Designing a minibinder against a GNAT acetyltransferase

The target is a GNAT family acetyltransferase from Rhodobacterales. Its site combines hydrophobic helical surfaces with neighboring strands and acidic loop residues. The binder has 73 residues, and all structures and binding effects here are computed, not measured.

Target sequence: MTDVATPRRAGPEDVPGIAAVLNGWIDKTDWMPRIYSADEIEGFIGAALPHRIIWVVGDPIEGYLSFDPKTAKIGALYCSRTGAGCGKALMEAAKAGRDFLWLHTNPPNSRAQAFYRREGFVPVGSEIPPEPPETVPELRMEWRR

Starting binder: SEELEEKIREVRERLEKVSDKYGKEIYEKFKNGTSYYFQGNLVVFYYGDDLYMIAFDADDEKKFKGVRFSINI

Computed backbone of the complex, before any changes:
Amino acid sequence: MTDVATPRRAGPEDVPGIAAVLNGWIDKTDWMPRIYSADEIEGFIGAALPHRIIWVVGDPIEGYLSFDPKTAKIGALYCSRTGAGCGKALMEAAKAGRDFLWLHTNPPNSRAQAFYRREGFVPVGSEIPPEPPETVPELRMEWRR
Amino acid sequence: SEELEEKIREVRERLEKVSDKYGKEIYEKFKNGTSYYFQGNLVVFYYGDDLYMIAFDADDEKKFKGVRFSINI
């Protein structure tokens, strides 16, 4: 009955939809301060696109993963509809053809940490202090095939 | 190119004029950065394994925001 959404690679025309997912997440996440305006966030995503492979799911877009092929970093993974397998589908796109991935998450983000552990990521090192203007610490997690 | 190198020099000159601690940290990353790219009021570059962005205020060349890509974008 319910198929997992199939990821596709994003282009510049997708930037507003991607930004809507992230901005929506920021607005509903009590521990994540709104440092940058919604329009600034959209501009940042657009400026990052030449350096990233971004996969999206849904029409309209309801989830995305931003991947840096130069550093093997997952820069972002957000889904506006949880529990539908979107995160796993996006993660499988990032894992394809790779033996190593890494990311930063946040200590208060228990849901993301649980998801990354189910996906085979393990925490590495101690808590990373935020760099201004950021105020939330980070945790490094790594995945190896 | 010559145009890219001139834009990089202009950003360095702007950042050298910023005296606060945050501006000094961003300047050190910028001058040691690689893979510079300009889009609108943003300059994008790598420092180590992270992608950084500096956003400049359109009306005040001394105002900027440092952006570290580790903010999940």
């Amino acid at each position: 009955m319910t198929d997992v959404a199939t990821p596709r690679r994003a282009g510049p025309e997708d930037v507003p939809g991607i930004a809507a997912v992230l901005n929506g997440w920021i607005d509903k996440t009590d521990w994540m301060p709104r440092i940058y305006s919604a329009d600034e966030i959209e501009g940042f995503i657009g400026a990052a696109l030449p350096h990233r492979i971004i996969w999206v799911v849904g029409d309209p877009i309801e989830g995305y993963l931003s991947f840096d092929p130069k550093t093997a970093k997952i820069g972002a993974l957000y889904c506006s509809r949880t529990g539908a397998g979107c995160g796993k589908a996006l993660m499988e796109a990032a894992k394809a053809g790779r033996d190593f991935l890494w990311l930063h998450t946040n200590p208060p983000n228990s849901r993301a940490q649980a998801f990354y552990r189910r996906e085979g990521f393990v925490p590495v090192g101690s808590e990373i202090p935020p760099e201004p203007p950021e105020t939330v610490p980070e945790l490094r997690m790594e995945w190896r095939r | 190119s010559e145009e890219l190198e001139e834009k990089i020099r202009e950003v360095r000159e702007r950042l050298e004029k910023v005296s606060d601690k945050y501006g000094k940290e961003i300047y050190e990353k910028f001058k040691n950065g690689t893979s510079y790219y300009f889009q609108g009021n943003l300059v994008v570059f790598y420092y180590g394994d992270d992608l950084y962005m500096i956003a400049f205020d359109a009306d005040d060349e001394k105002k900027f925001k440092g952006v570290r890509f580790s903010i999940n974008i």

Each design makes substitutions in the template, the best binder so far, and is compared with it. Substitutions come in groups, so individual explanations are inferences.

1. With Leu42 to Ala, Tyr52 to Trp and Phe69 to Met, predicted binding weakens. In the binder's second strand, Ala42 no longer reaches target Phe44. In the third, Trp52 rests against target Glu131 without tyrosine's hydrogen bond. Met69, in the C-terminal tail, adds packing on target Phe44, apparently too little to compensate.

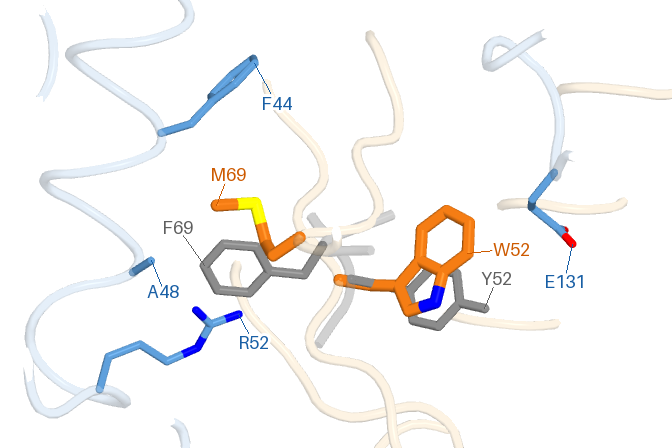
Phe69 to Met and Tyr52 to Trp, with old side chains gray, new ones orange, and target Phe44, Ala48, Arg52 and Glu131 blue. Only one of the repeated predictions is pictured each time, with dashes for its possible hydrogen bonds; the discussion ignores those that don't recur across predictions.

2. Modelled binding after Phe69 to Asn and Asn72 to Thr deteriorates sharply. The small, polar Asn69 gives up the ring's packing on target Ala48, probably leaving hydrophobic surface uncovered. Thr72 touches target Gly75 but loses the hydrogen bond to target Tyr78.

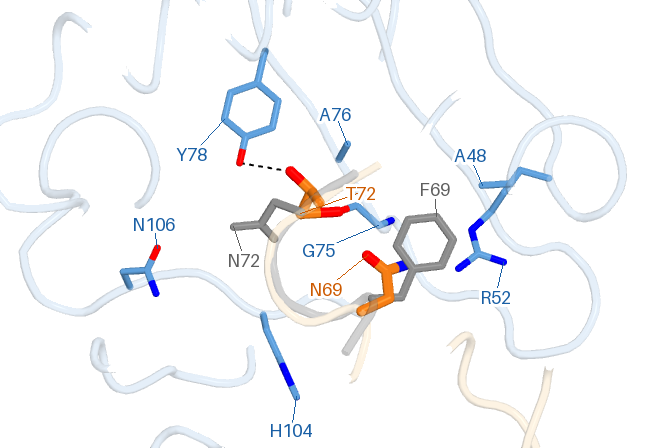
Asn72 to Thr and Phe69 to Asn, near target Ala48, Gly75 and Tyr78.

3. In this model, Gln39 to Asn and Leu51 to Ile leave the binder much worse at binding. The shorter Asn39, in the first strand, falls away from target Ala47. In the third strand, Ile51 keeps target His51 but loses Ala48, as does binder Met53. Branching nearer the backbone may fit this surface poorly.

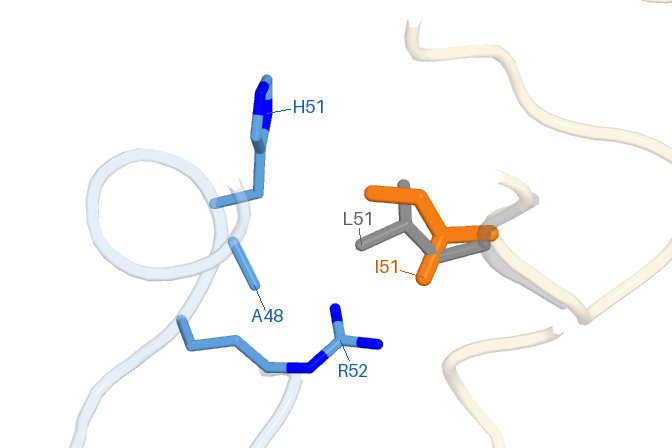
Leu51 to Ile, beside target Ala48, His51 and Arg52.

4. With Leu42 to Val, Val44 to Thr and Asn72 to Leu, predicted binding improves. Thr44, in the second strand, is about valine's size but has a hydroxyl that hydrogen-bonds to target His51. Leu72 exchanges the bond to target Tyr78 for hydrophobic packing on target Leu22 and Ile26 and a backbone hydrogen bond to Tyr64. These gains seem to outweigh Val42's loss of target Phe44. This design becomes the template.

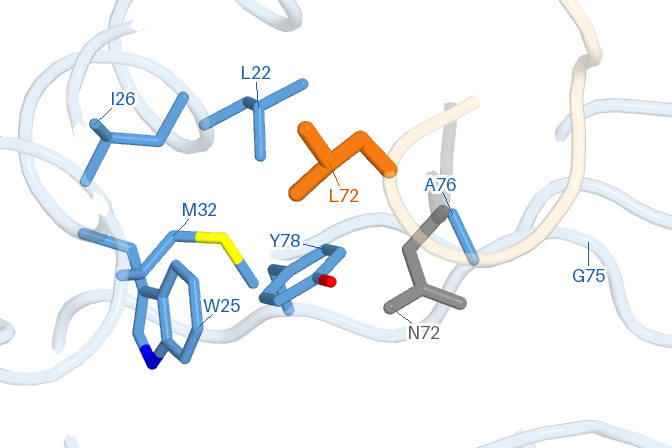
Asn72 to Leu, among target Leu22, Trp25, Ile26 and Tyr78.

5. The variant with Leu51 to Lys and Arg68 to Met is predicted to bind far less strongly than the template. It has no reliable pose, so only the old contacts can guide us. Leu51 lay against target His51, where a charge may be unwelcome. Arg68, in the fourth strand, formed salt bridges with target Glu131, Glu134 and Glu138, which neutral methionine cannot replace.

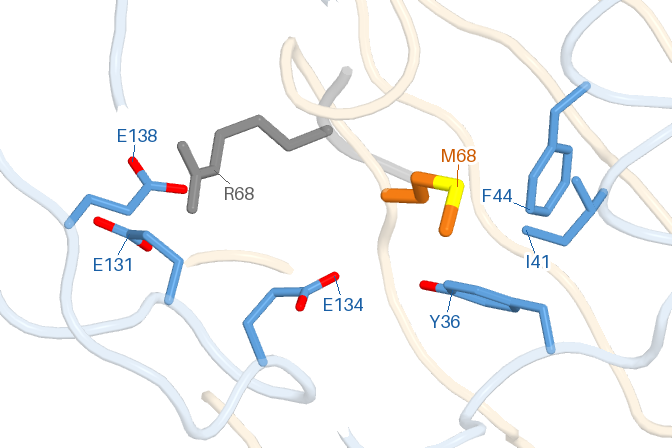
Arg68 to Met, with target Glu131, Glu134 and Glu138.

6. Tyr46 to Gln with Asp49 to Lys is strongly unfavorable for computed binding. Tyr46, in the second strand, hydrogen-bonded to target Asp68 and packed on Asp68, Lys70 and Thr71, whereas glutamine only grazes Thr71. Lys49, in the adjoining loop, still rests on target Trp102. The missing ring is the more visible loss, though the charge reversal may also matter.

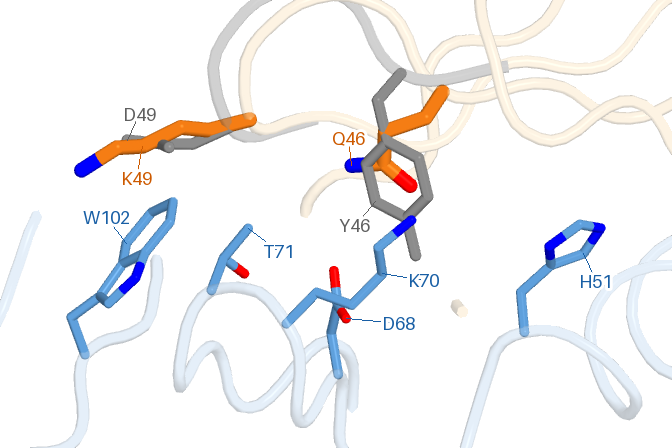
Tyr46 to Gln and Asp49 to Lys, near target Asp68, Lys70, Thr71 and Trp102.

7. Leu51 to Val and Leu72 to Ile greatly reduce predicted affinity. Val51 loses target His51. Ile72 keeps the backbone bond to target Tyr64 but no longer packs on Leu22 or Ile26. Both replacements remain hydrophobic, which suggests that reach and shape matter too.

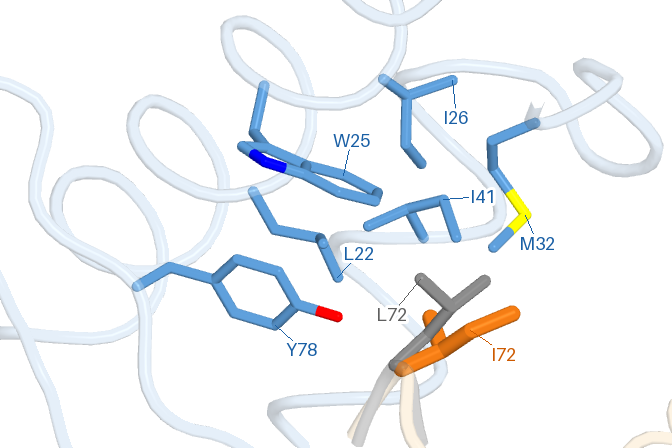
Leu72 to Ile, near target Leu22, Trp25 and Ile26.

8. Modelled binding after Gly66 to Phe and Val67 to Ala, both in the fourth strand, improves. Phe66 hydrogen-bonds to target Tyr36 through its backbone, while Ala67 keeps target Phe44 and releases Tyr36. The new ring makes no steady contact, so the benefit may be indirect: binder Phe69 and Ser70 gain hydrogen bonds to target Arg52 and Lys73, respectively. This is the new template.

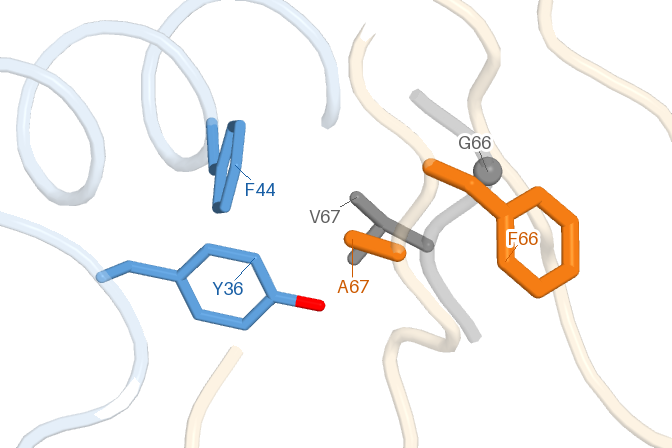
Val67 to Ala and Gly66 to Phe, beside target Tyr36 and Phe44.

9. In this model, Glu25 to Arg, Leu51 to Met and Ile71 to Gly leave the binder far worse at binding. Position 25, in the second helix, only skims target Pro132 either way, and Met51 keeps target His51 while adding Ala48. The clearest loss is in the tail, where Gly71 gains a backbone bond to target Gly75 but abandons packing on His104, Thr105 and Glu138. Glycine may also loosen the tail.

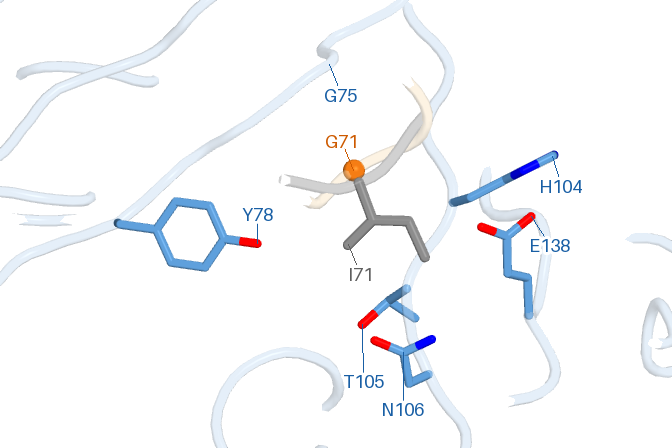
Ile71 to Gly, with target Gly75, His104, Thr105 and Glu138.

10. With Phe69 to Ile and Leu72 to Phe, predicted binding strengthens. Ile69 preserves packing on target Phe44 and Ala48, though the backbone bond to Arg52 goes. Phe72 keeps target Leu22 and trades Trp25 for Tyr36, Ile41 and Phe44, plausibly filling this hydrophobic pocket better. Binder Tyr46 also gains a hydrogen bond to target Arg52. Both substitutions enter the template.

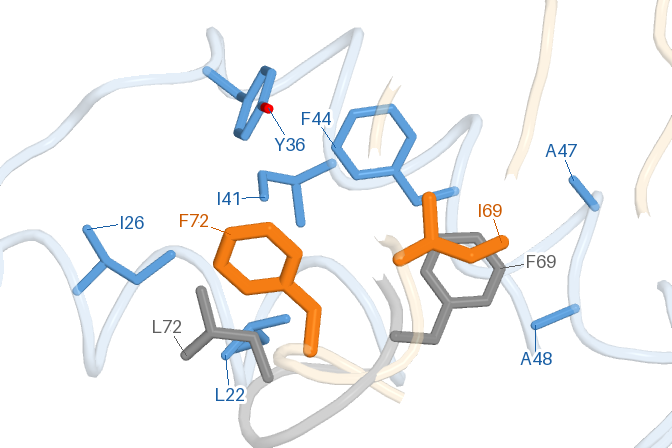
Leu72 to Phe and Phe69 to Ile, among target Leu22, Tyr36, Ile41, Phe44 and Ala48.

11. The variant with Ile69 to Met and Phe72 to Asn is expected to bind much less strongly than the template. Met69 still covers target Phe44 and Ala48, but the polar Asn72 loses the pocket packing and the backbone bond to target Tyr64. Neighboring binder Ile73 loses target Ala48 and Ile54, suggesting that the tail's end shifts without its aromatic anchor.

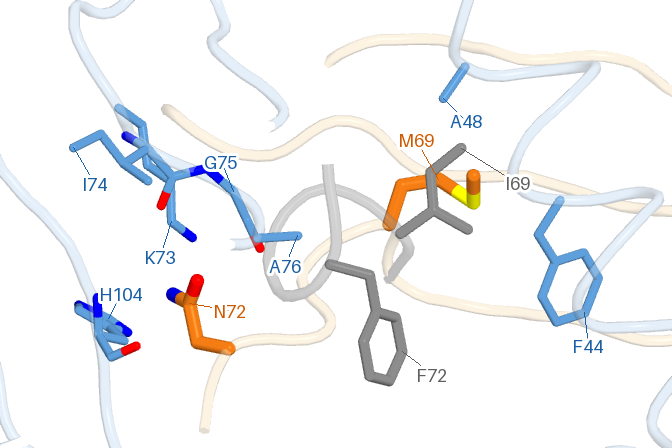
Phe72 to Asn and Ile69 to Met, with the old binder overlaid on the new pose, near target Phe44, Ala48 and Gly75.

12. Lys65 to Arg with Ile73 to Phe is unfavorable for computed binding. Arg65, in the fourth strand, preserves the salt bridge to target Glu40. The terminal Phe73 reaches target Leu22, Phe44 and Tyr64 but leaves Ile54, while binder Phe72 loses target Tyr36 and Phe44. The adjacent rings may be competing for space.

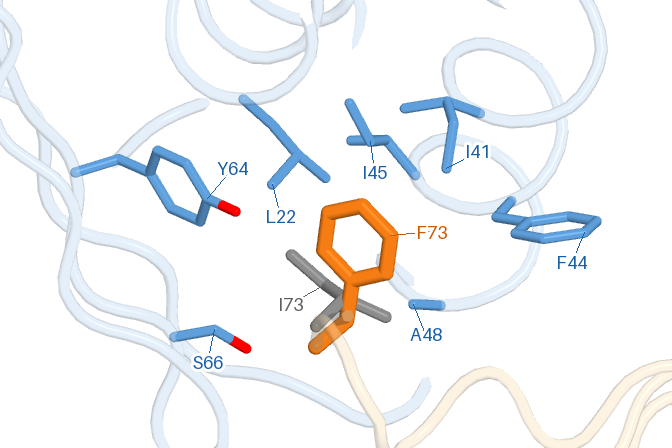
Ile73 to Phe, among target Leu22, Phe44, Ile45 and Tyr64.

13. Lys65 to Arg, Ile69 to Met and Ile73 to Phe together lower predicted affinity sharply. Only Met69 distinguishes this from the previous design, so it appears costly in this setting. It keeps target Ala48 but loses Phe44, which Phe73 contacts while leaving Ala48 and Ile54. Binder Tyr46 loses target His51 and Arg52. Arg65's added contacts with target Ile35 and Tyr36 evidently do not compensate.

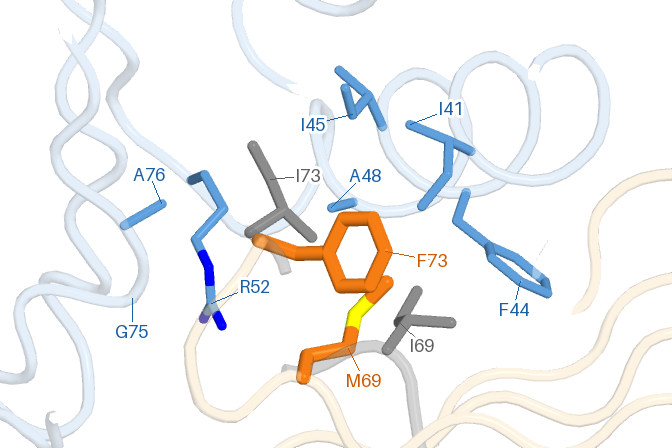
Ile73 to Phe and Ile69 to Met, near target Ile41, Phe44, Ile45 and Ala48.

14. Modelled binding after Thr34 to Asp, Met53 to Leu and Ile71 to Leu remains comparable. Asp34, in a loop, gains a salt bridge to target Lys70. Leu53, in the third strand, keeps target Phe44 but loses Ala47, and Leu71 packs on target Glu134 as isoleucine did. Small gains and losses may cancel, and the template stays unchanged.

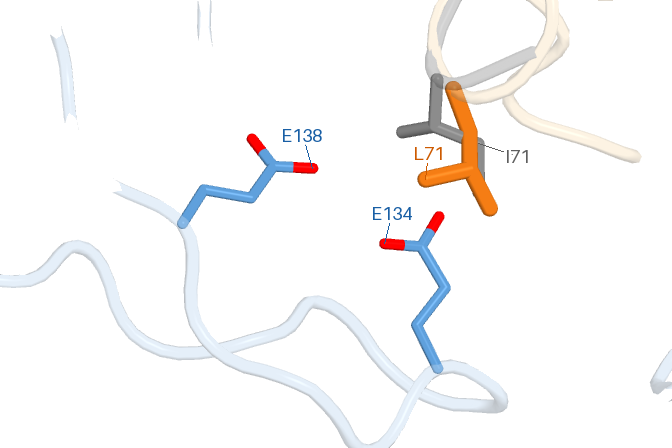
Ile71 to Leu, beside target Glu134 and Glu138.

15. In this model, Thr44 to Ile, Ile71 to Lys and Ile73 to Asp leave the binder much worse at binding. Ile44 cannot hydrogen-bond to target His51. Lys71 and Asp73 form salt bridges with target Glu134 and Arg52, respectively, but Asp73 surrenders packing on target Ile45 and Ile54. The charge pairs probably cannot repay the cost of putting a carboxylate in hydrophobic surroundings.

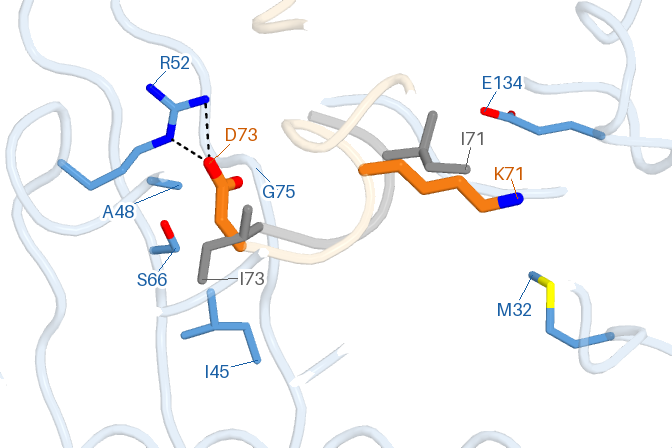
Ile73 to Asp and Ile71 to Lys, with target Ile45, Ala48, Arg52 and Glu134.

16. With Ser70 to Gly and Ile71 to Ser, predicted binding weakens. Gly70 gains a backbone bond to target Lys73, and Ser71 replaces packing on target Glu134 with a hydrogen bond. However, binder Phe72 loses target Leu22 and its backbone bond to Tyr64, perhaps because a more flexible tail positions the ring less well.

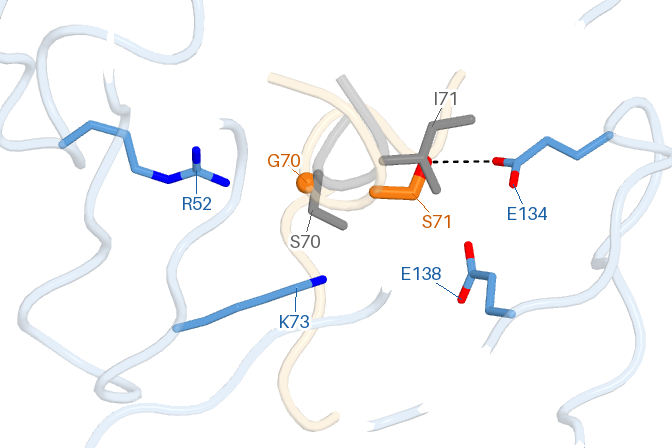
Ile71 to Ser and Ser70 to Gly, near target Arg52, Lys73 and Glu134.

The best binder overall is design 10, predicted to bind far better than the start, with a confidently modelled interface. It carries Leu42 to Val, Val44 to Thr, Gly66 to Phe, Val67 to Ala, Phe69 to Ile and Asn72 to Phe.

Final binder: SEELEEKIREVRERLEKVSDKYGKEIYEKFKNGTSYYFQGNVVTFYYGDDLYMIAFDADDEKKFKFARISIFI

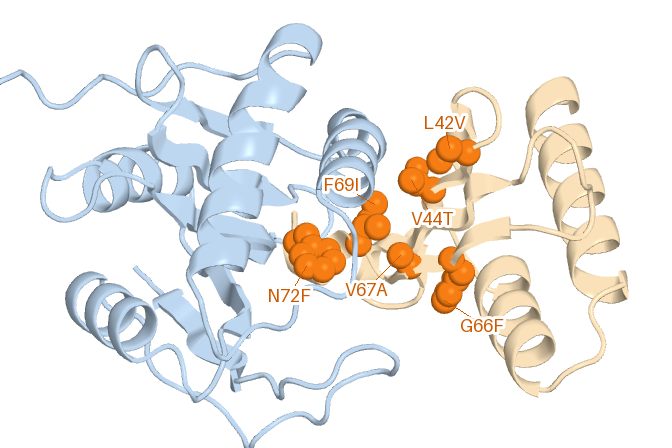
The whole final complex, with the target pale blue, the binder pale orange and side chains that differ from the start as orange spheres.

The predictions favor a well-fitted hydrophobic tail on the binder: Ile69 over target Phe44 and Ala48, aromatic Phe72 against target Leu22, Tyr36, Ile41 and Phe44, and aliphatic Ile73 against target Ile45, Ala48 and Ile54. Position 71 appears to accept isoleucine or leucine. On the binder's sheet, they favor leucine at 51 and the hydroxyl of Thr44 beside target His51, Tyr46 bonding to target Asp68, and positive side chains at 65 and 68 facing target Glu40 and the Glu131, Glu134 and Glu138 cluster.

They argue against polar residues at binder positions 69, 72 and 73, a second ring at 73, methionine at 69 and glycine at 70 or 71. Every design replacing Leu51 also fares much worse in the model, although that change is never tested alone. Added salt bridges or hydrogen bonds are not predicted to rescue designs that give up the tail's hydrophobic packing.